Redesigning a minibinder against a rubrerythrin diiron-binding domain

The target is a rubrerythrin diiron-binding domain-containing protein.

Target sequence: MSVFEPSEVFQFAIRIEEGGEKFYREMAEKLENAEVKTLFSALADEETKHKKTYEAMLSKIEEYEPFESYPGEYFAYLRAYADNIIFTPKKMDEEMNKISDASTALKFAINRELDSILYYQEVKKLVPQNQRDLVDKIIDEERRHFVKLTKCSDDVADSCIRKEE

Starting binder: SDEDELRIIRGMGDRAAEVYEDAMDETDDPEIKRQLDAAGAEFDRRFERALRQITLREKVEAVEPVAFPFFIRLLRLLQ

The predicted pose of the binder on its target:
């Protein structure tokens, strides 16, 4: 069980955003549903902006104060959690190859957004006070992504029902 | 909006339930199952509280703190 470095927190966030951008961008090219393609393209652009925000935070890591209110078990959990939700490029390609329709892509996207929200809530606890507003902004944007995705998923489900009539 | 907050709370609850059920299916250890049952019961109580708070415009924080300790226990049990 290793000591959790503050830089690892942001490195994991950057990897989450990279995986999200890759997923949204490639699915937007692969899928045929116009509403989903448009939504995923917009979400990919927002993930790129989040990545840049976390990169800027990482570049200033030496200005951060130590975090001492959490036991080592907490940091071991956070690393293990991140390892479970962060896909390597190879694993991401494997999962995306299994996705052939909008409904399945939307379910995968929804779960990624929920996992991101949970992780970023923990990131917020670990950053200096002057950085917490930036993390809160990203969390709010991820929450809006979730809402848009679920509404889009509802629209896709309704279209399938009408089509089979 | 309150409807959007409700969607988020329900989504997080559904995700926690998926992780919980997967963990229950992955173990035969009776002690681990008891720990999962206890975590699930505590999560249910806090989740219901968070749903009531939405109608009163309270924060969602009660659900998120419960969900995080729940995930800690699940990840430890899956190691």

All structures and outcomes here come from computer prediction, not from measurement.

Computed against the starting binder, our first template, E5L with R76V is negative for binding. The changes replace charged residues in binder helices 1 and 3 with hydrophobic ones. Neither sequence docks convincingly, so contacts cannot explain the drop, and the template stays.

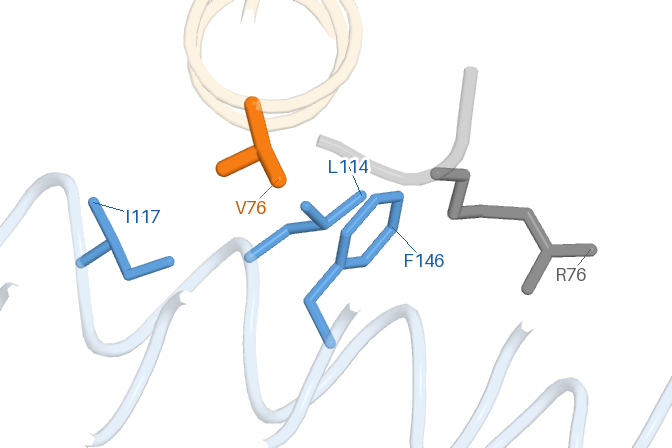
R76V near target Leu114, Ile117 and Phe146, with the old binder overlaid on the new pose; in close-ups, old side chains are gray, new ones orange and target residues blue. In every panel, a dashed line is a polar contact in that particular model; the description keeps to bonds found in a majority of the models.

The E18Q and A67V mutant is predicted to be a far stronger binder than the template. A credible complex now appears: binder Gln18, in helix 1, hydrogen-bonds to target Asn111, while Val67, in helix 3, rests against target Leu118. An amide can donate hydrogen bonds where a carboxylate cannot, and valine offers more hydrophobic surface than alanine. Either or both could be responsible. This mutant becomes the template.

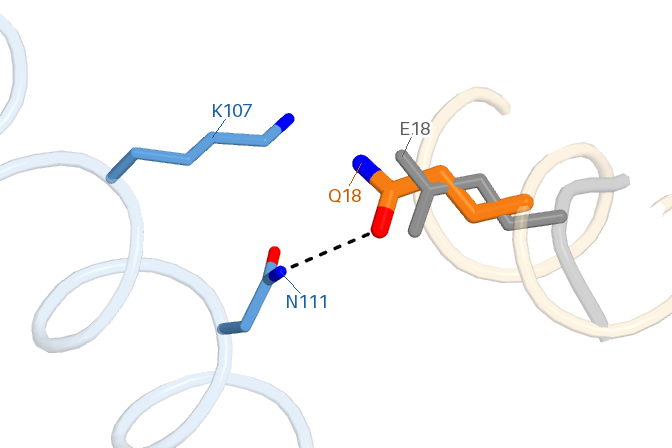
E18Q with target Lys107 and Asn111.

For R57Y, the prediction is strongly unfavorable. Binder Arg57, in helix 3, forms a salt bridge with target Asp140, despite the like charge of target Arg143 nearby. Tyrosine finds no lasting partner. Binder Glu64 gains packing against target Gln121 but leaves Ile117, and binder Val60 leaves target Arg143. Removing the positive charge may unsettle this stretch of helix.

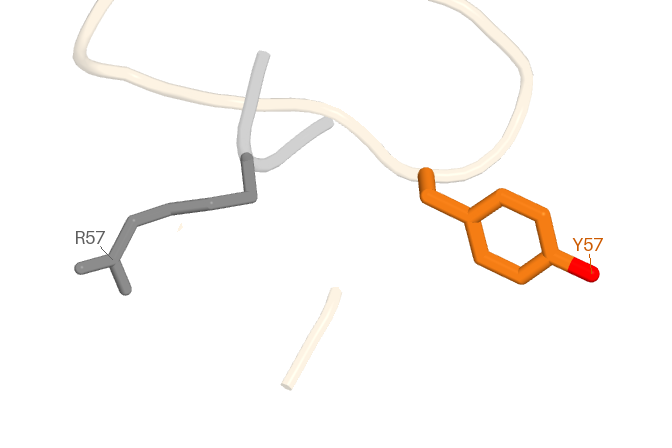
R57Y, with the old binder overlaid on the new pose.

The modelled effect of V19F on binding is a large reduction. Binder Val19, in helix 1, only grazes target Ile85, and with phenylalanine there is no reliable docking. The ring is probably too bulky for the space.

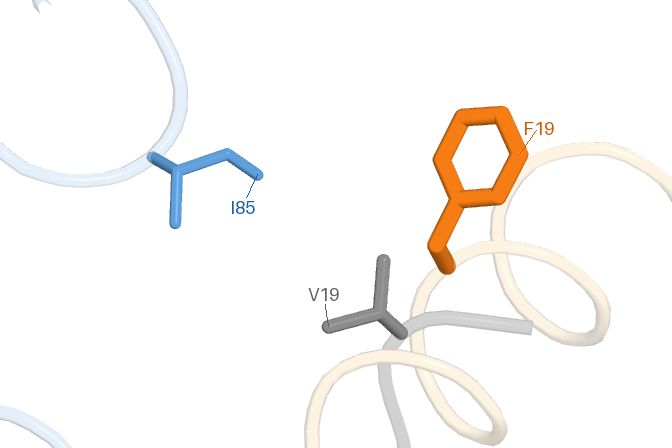
V19F overlaid on the template's pose, with target Ile85.

Once R76K is in the sequence, predicted affinity is essentially unchanged. Binder Arg76, in helix 3, lies against target Tyr77, hydrogen-bonds to it and forms a salt bridge with target Glu73. Lysine preserves the Tyr77 interactions without the bridge, which therefore seems dispensable. A tie leaves the template as it is.

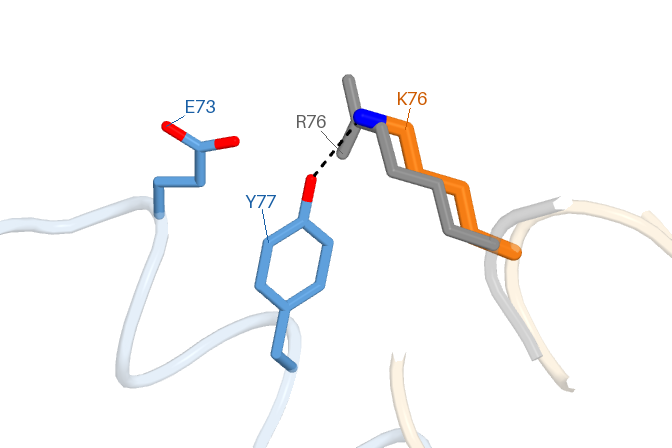
R76K with target Glu73 and Tyr77.

When R7Q is introduced, the modelled complex is about as tight as before. Binder Arg7, in helix 1, hydrogen-bonds to target Thr150, lies against Thr150 and Lys151, and pairs with Asp154. Glutamine merely brushes target Phe146, Val147 and Thr150. Arginine's links apparently add little, perhaps because water competes for the same polar groups.

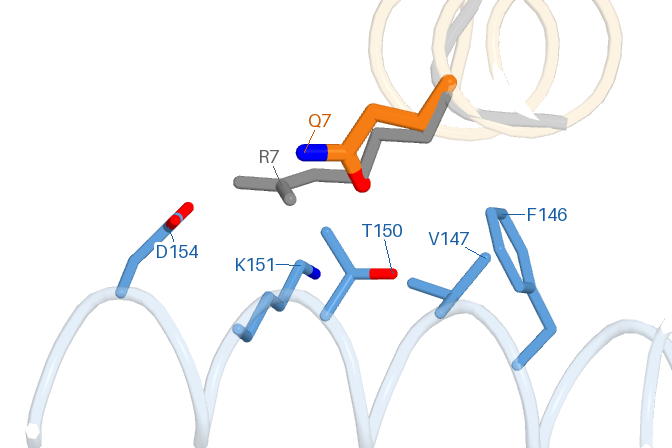
R7Q with target Phe146, Val147, Thr150, Lys151 and Asp154.

Computed against the template, R57N is strongly negative for binding. Short, neutral asparagine gives up the bridge to target Asp140 and holds nothing in its place. Binder Phe68 gains target Leu118, but binder Gln18, Val60 and Glu64 lose target Asn111, Arg143 and Ile117, respectively. Polarity alone does not appear to be enough here.

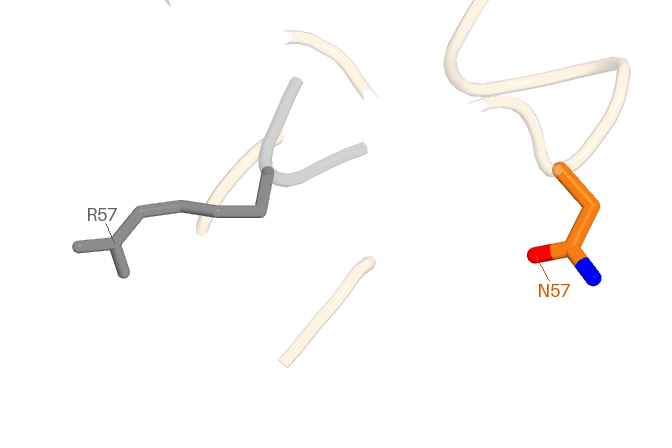
R57N, with the old binder overlaid on the new pose.

The E64F mutant is predicted to bind about as well as the template. Binder Glu64, in helix 3, sits against target Ile117, hydrogen-bonds to Gln121 and forms a salt bridge with Arg143. Phenylalanine instead packs against Ile117 and Arg143, while binder Met12 loses target Ile117 and binder Val60 loses target Arg143. The ring's packing may roughly offset these losses.

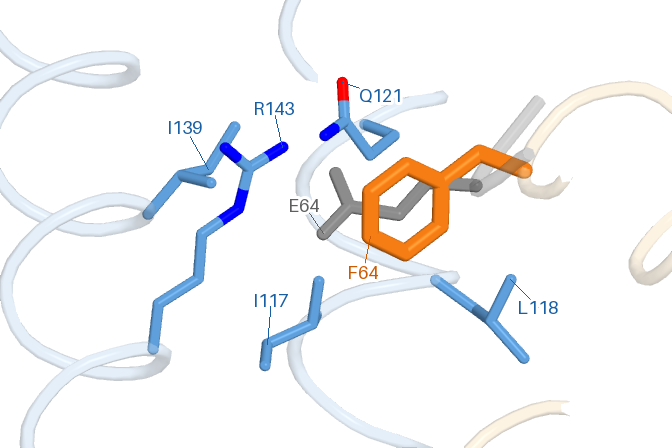
E64F with target Ile117, Leu118, Gln121, Ile139 and Arg143.

For V67I, the predicted effect on binding is neutral. Both branched, hydrophobic side chains meet target Leu118. The extra carbon seems to fit without adding anything useful, and valine stays.

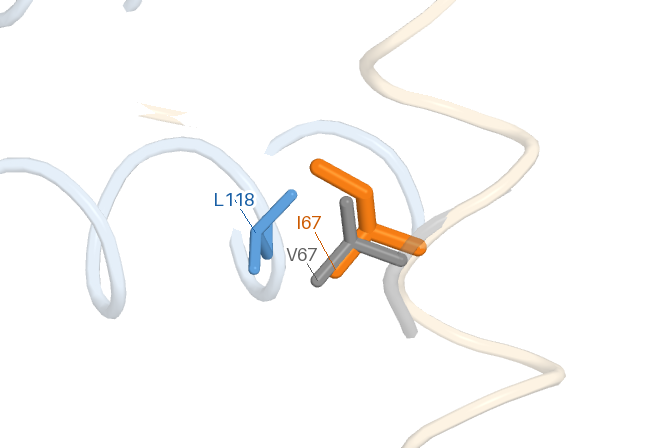
V67I with target Leu118.

The computed effect of I8R is a large reduction in binding. Binder Ile8, in helix 1, nestles against target Arg143, Phe146 and Val147, whereas the arginine mutant has no dependable pose. Burying a charge on this largely hydrophobic patch, beside another positive charge, is probably costly.

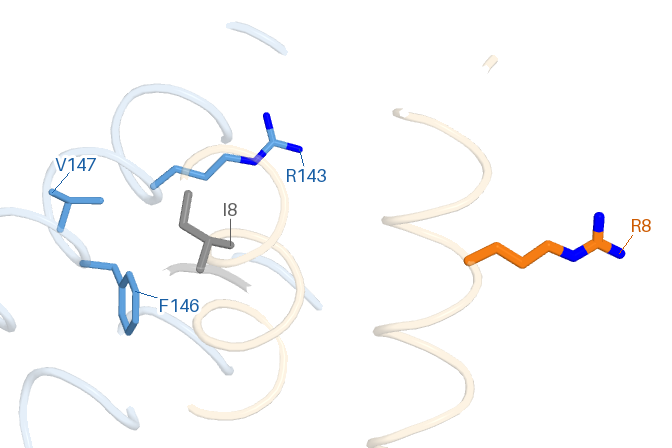
I8R overlaid on the template's pose, with target Arg143, Phe146 and Val147.

Once R57S is in the sequence, expected affinity is much lower. Serine keeps no hold on target Asp140, and binder Glu64 again loses target Ile117. Large and small neutral side chains have now fared similarly, pointing toward charge more than size.

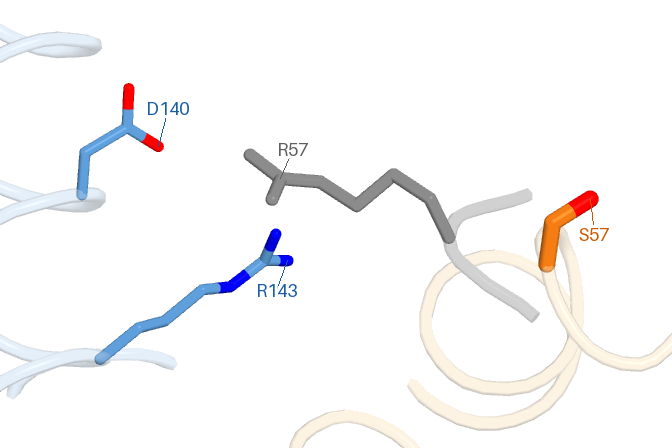
R57S with target Asp140 and Arg143.

When M12L is introduced, the modelled complex is tighter. Binder Met12, in helix 1, touches target Leu114, Ile117 and Leu118, and leucine retains Leu114 and Leu118. The contacts alone do not explain the gain, though leucine is less flexible and may pay less to settle into place. This mutant becomes the template.

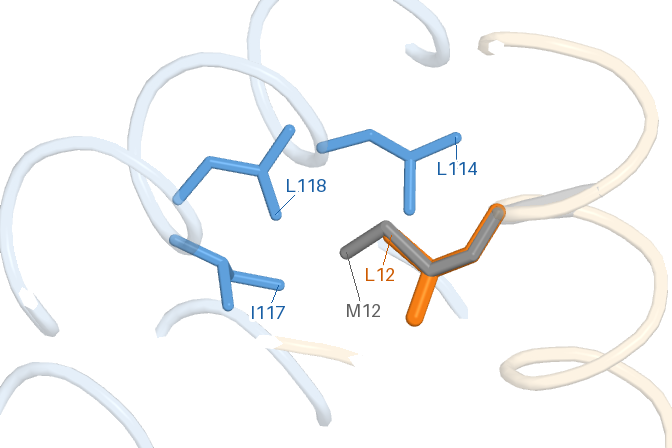
M12L with target Leu114, Ile117 and Leu118.

Computed against this template, V60A with E61K is strongly negative for binding. In binder helix 3, Val60 rests on target Arg143 and Glu61 just reaches it. Alanine only skims that arginine, lysine has no stable contact, and binder Phe71 loses target Ile85. Reduced packing and a new positive charge near Arg143 are both plausible causes, and this mutant cannot separate them.

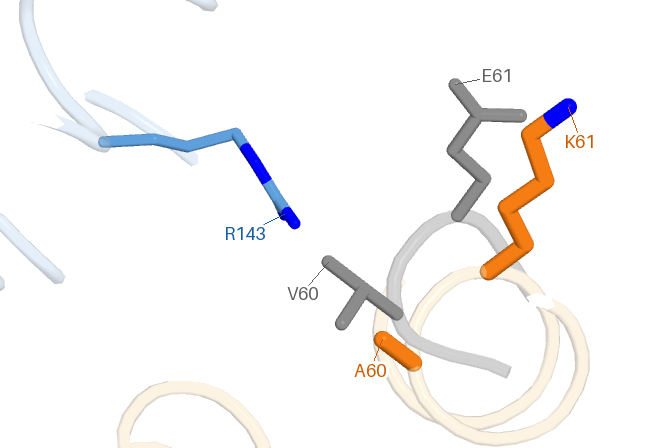
V60A and E61K with target Arg143.

The V67T and R76V mutant is predicted to be a far weaker binder. Threonine puts a hydroxyl into a hydrophobic site and loses target Leu118, while Val76 gives up target Glu73 and Tyr77. The pose shifts: binder Glu5 pairs with target Arg143 and binder Leu12 reaches target Ile117, but binder Arg7, Val60 and Glu64 lose their packing on target Lys151, Arg143 and Ile117. Neither change is tested alone, so the cost cannot be assigned.

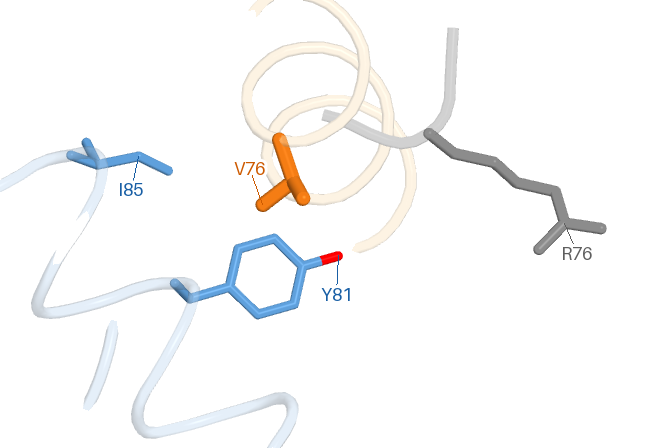
R76V near target Tyr81 and Ile85, with the old binder overlaid on the new pose.

For D4N, the binding prediction is neutral. Binder Asp4, in helix 1, touches target Val147 and forms a salt bridge with Lys151. Asparagine keeps the packing and substitutes a hydrogen bond, so the charge seems optional.

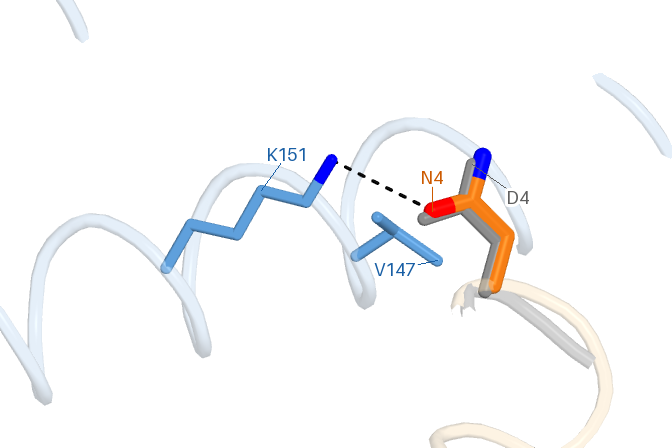
D4N with target Val147 and Lys151.

The modelled effect of R57K on binding is neutral. Like tyrosine, asparagine and serine, lysine has no persistent target contact, yet it carries no clear penalty. The bridge to target Asp140 thus appears unnecessary. What arginine and lysine share is a long, positively charged side chain, which may act through looser attraction or by stabilizing the binder itself.

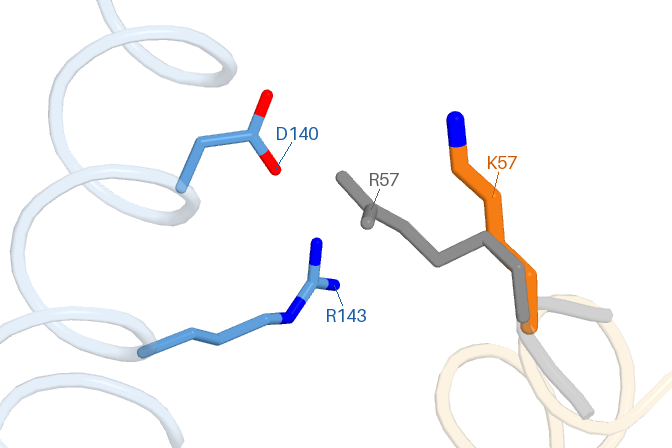
R57K with target Asp140 and Arg143.

Once P69A is in the sequence, predicted affinity is higher. Neither residue, in binder helix 3, engages the target. Proline lacks the backbone NH needed for helical hydrogen bonding, so alanine may regularize the helix and adjust its fit. Binder Glu64 gains target Leu118, while binder Leu12 loses it and binder Phe71 loses target Ile85. This change is kept.

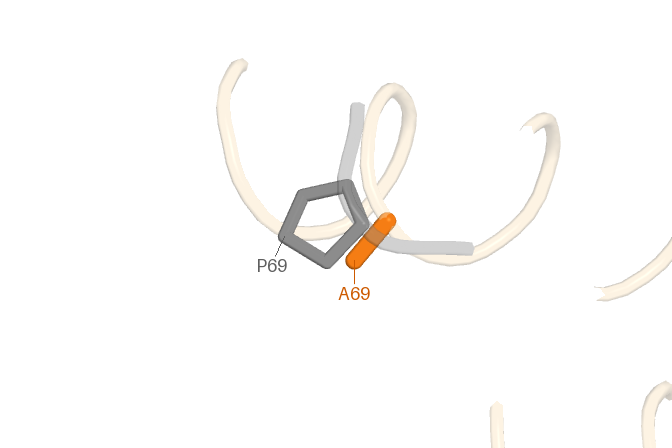
P69A in the binder.

The best design carries M12L, E18Q, A67V and P69A. It docks confidently and is predicted to bind far better than the starting binder.

Final sequence: SDEDELRIIRGLGDRAAQVYEDAMDETDDPEIKRQLDAAGAEFDRRFERALRQITLREKVEAVEPVVFAFFIRLLRLLQ

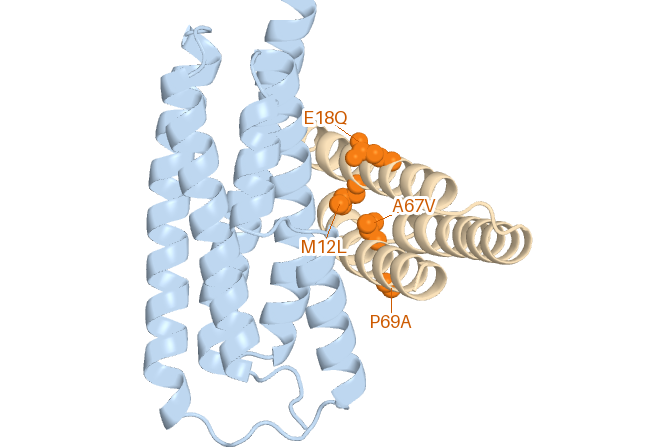
The final complex, with the target pale blue, the binder pale orange and side chains that differ from the start as orange spheres.

Against this target, the predictions favor hydrophobic packing from binder helices 1 and 3: Ile8 against target Arg143, Phe146 and Val147, Leu12 against Leu114, and valine or isoleucine at 67 against Leu118. Binder Phe68, Phe71, Ile72 and Leu75 extend the interface over target Tyr77, Leu78, Ala80, Tyr81, Asn84 and Leu118, although their importance is untested, as is the salt bridge from binder Arg15 to target Asp115.

The predictions also favor arginine or lysine at binder position 57, alanine over proline at 69, and Gln18 facing target Asn111, a change tested only alongside Val67. There is more freedom at binder positions 4, 7, 64 and 76, where suitable replacements give up a salt bridge at little computed cost. They argue against arginine at 8, a bulky ring at 19 and neutral residues at 57. On the weaker evidence of paired changes, they also discourage shrinking Val60 while reversing the charge at 61, or making 67 polar while placing valine at 76.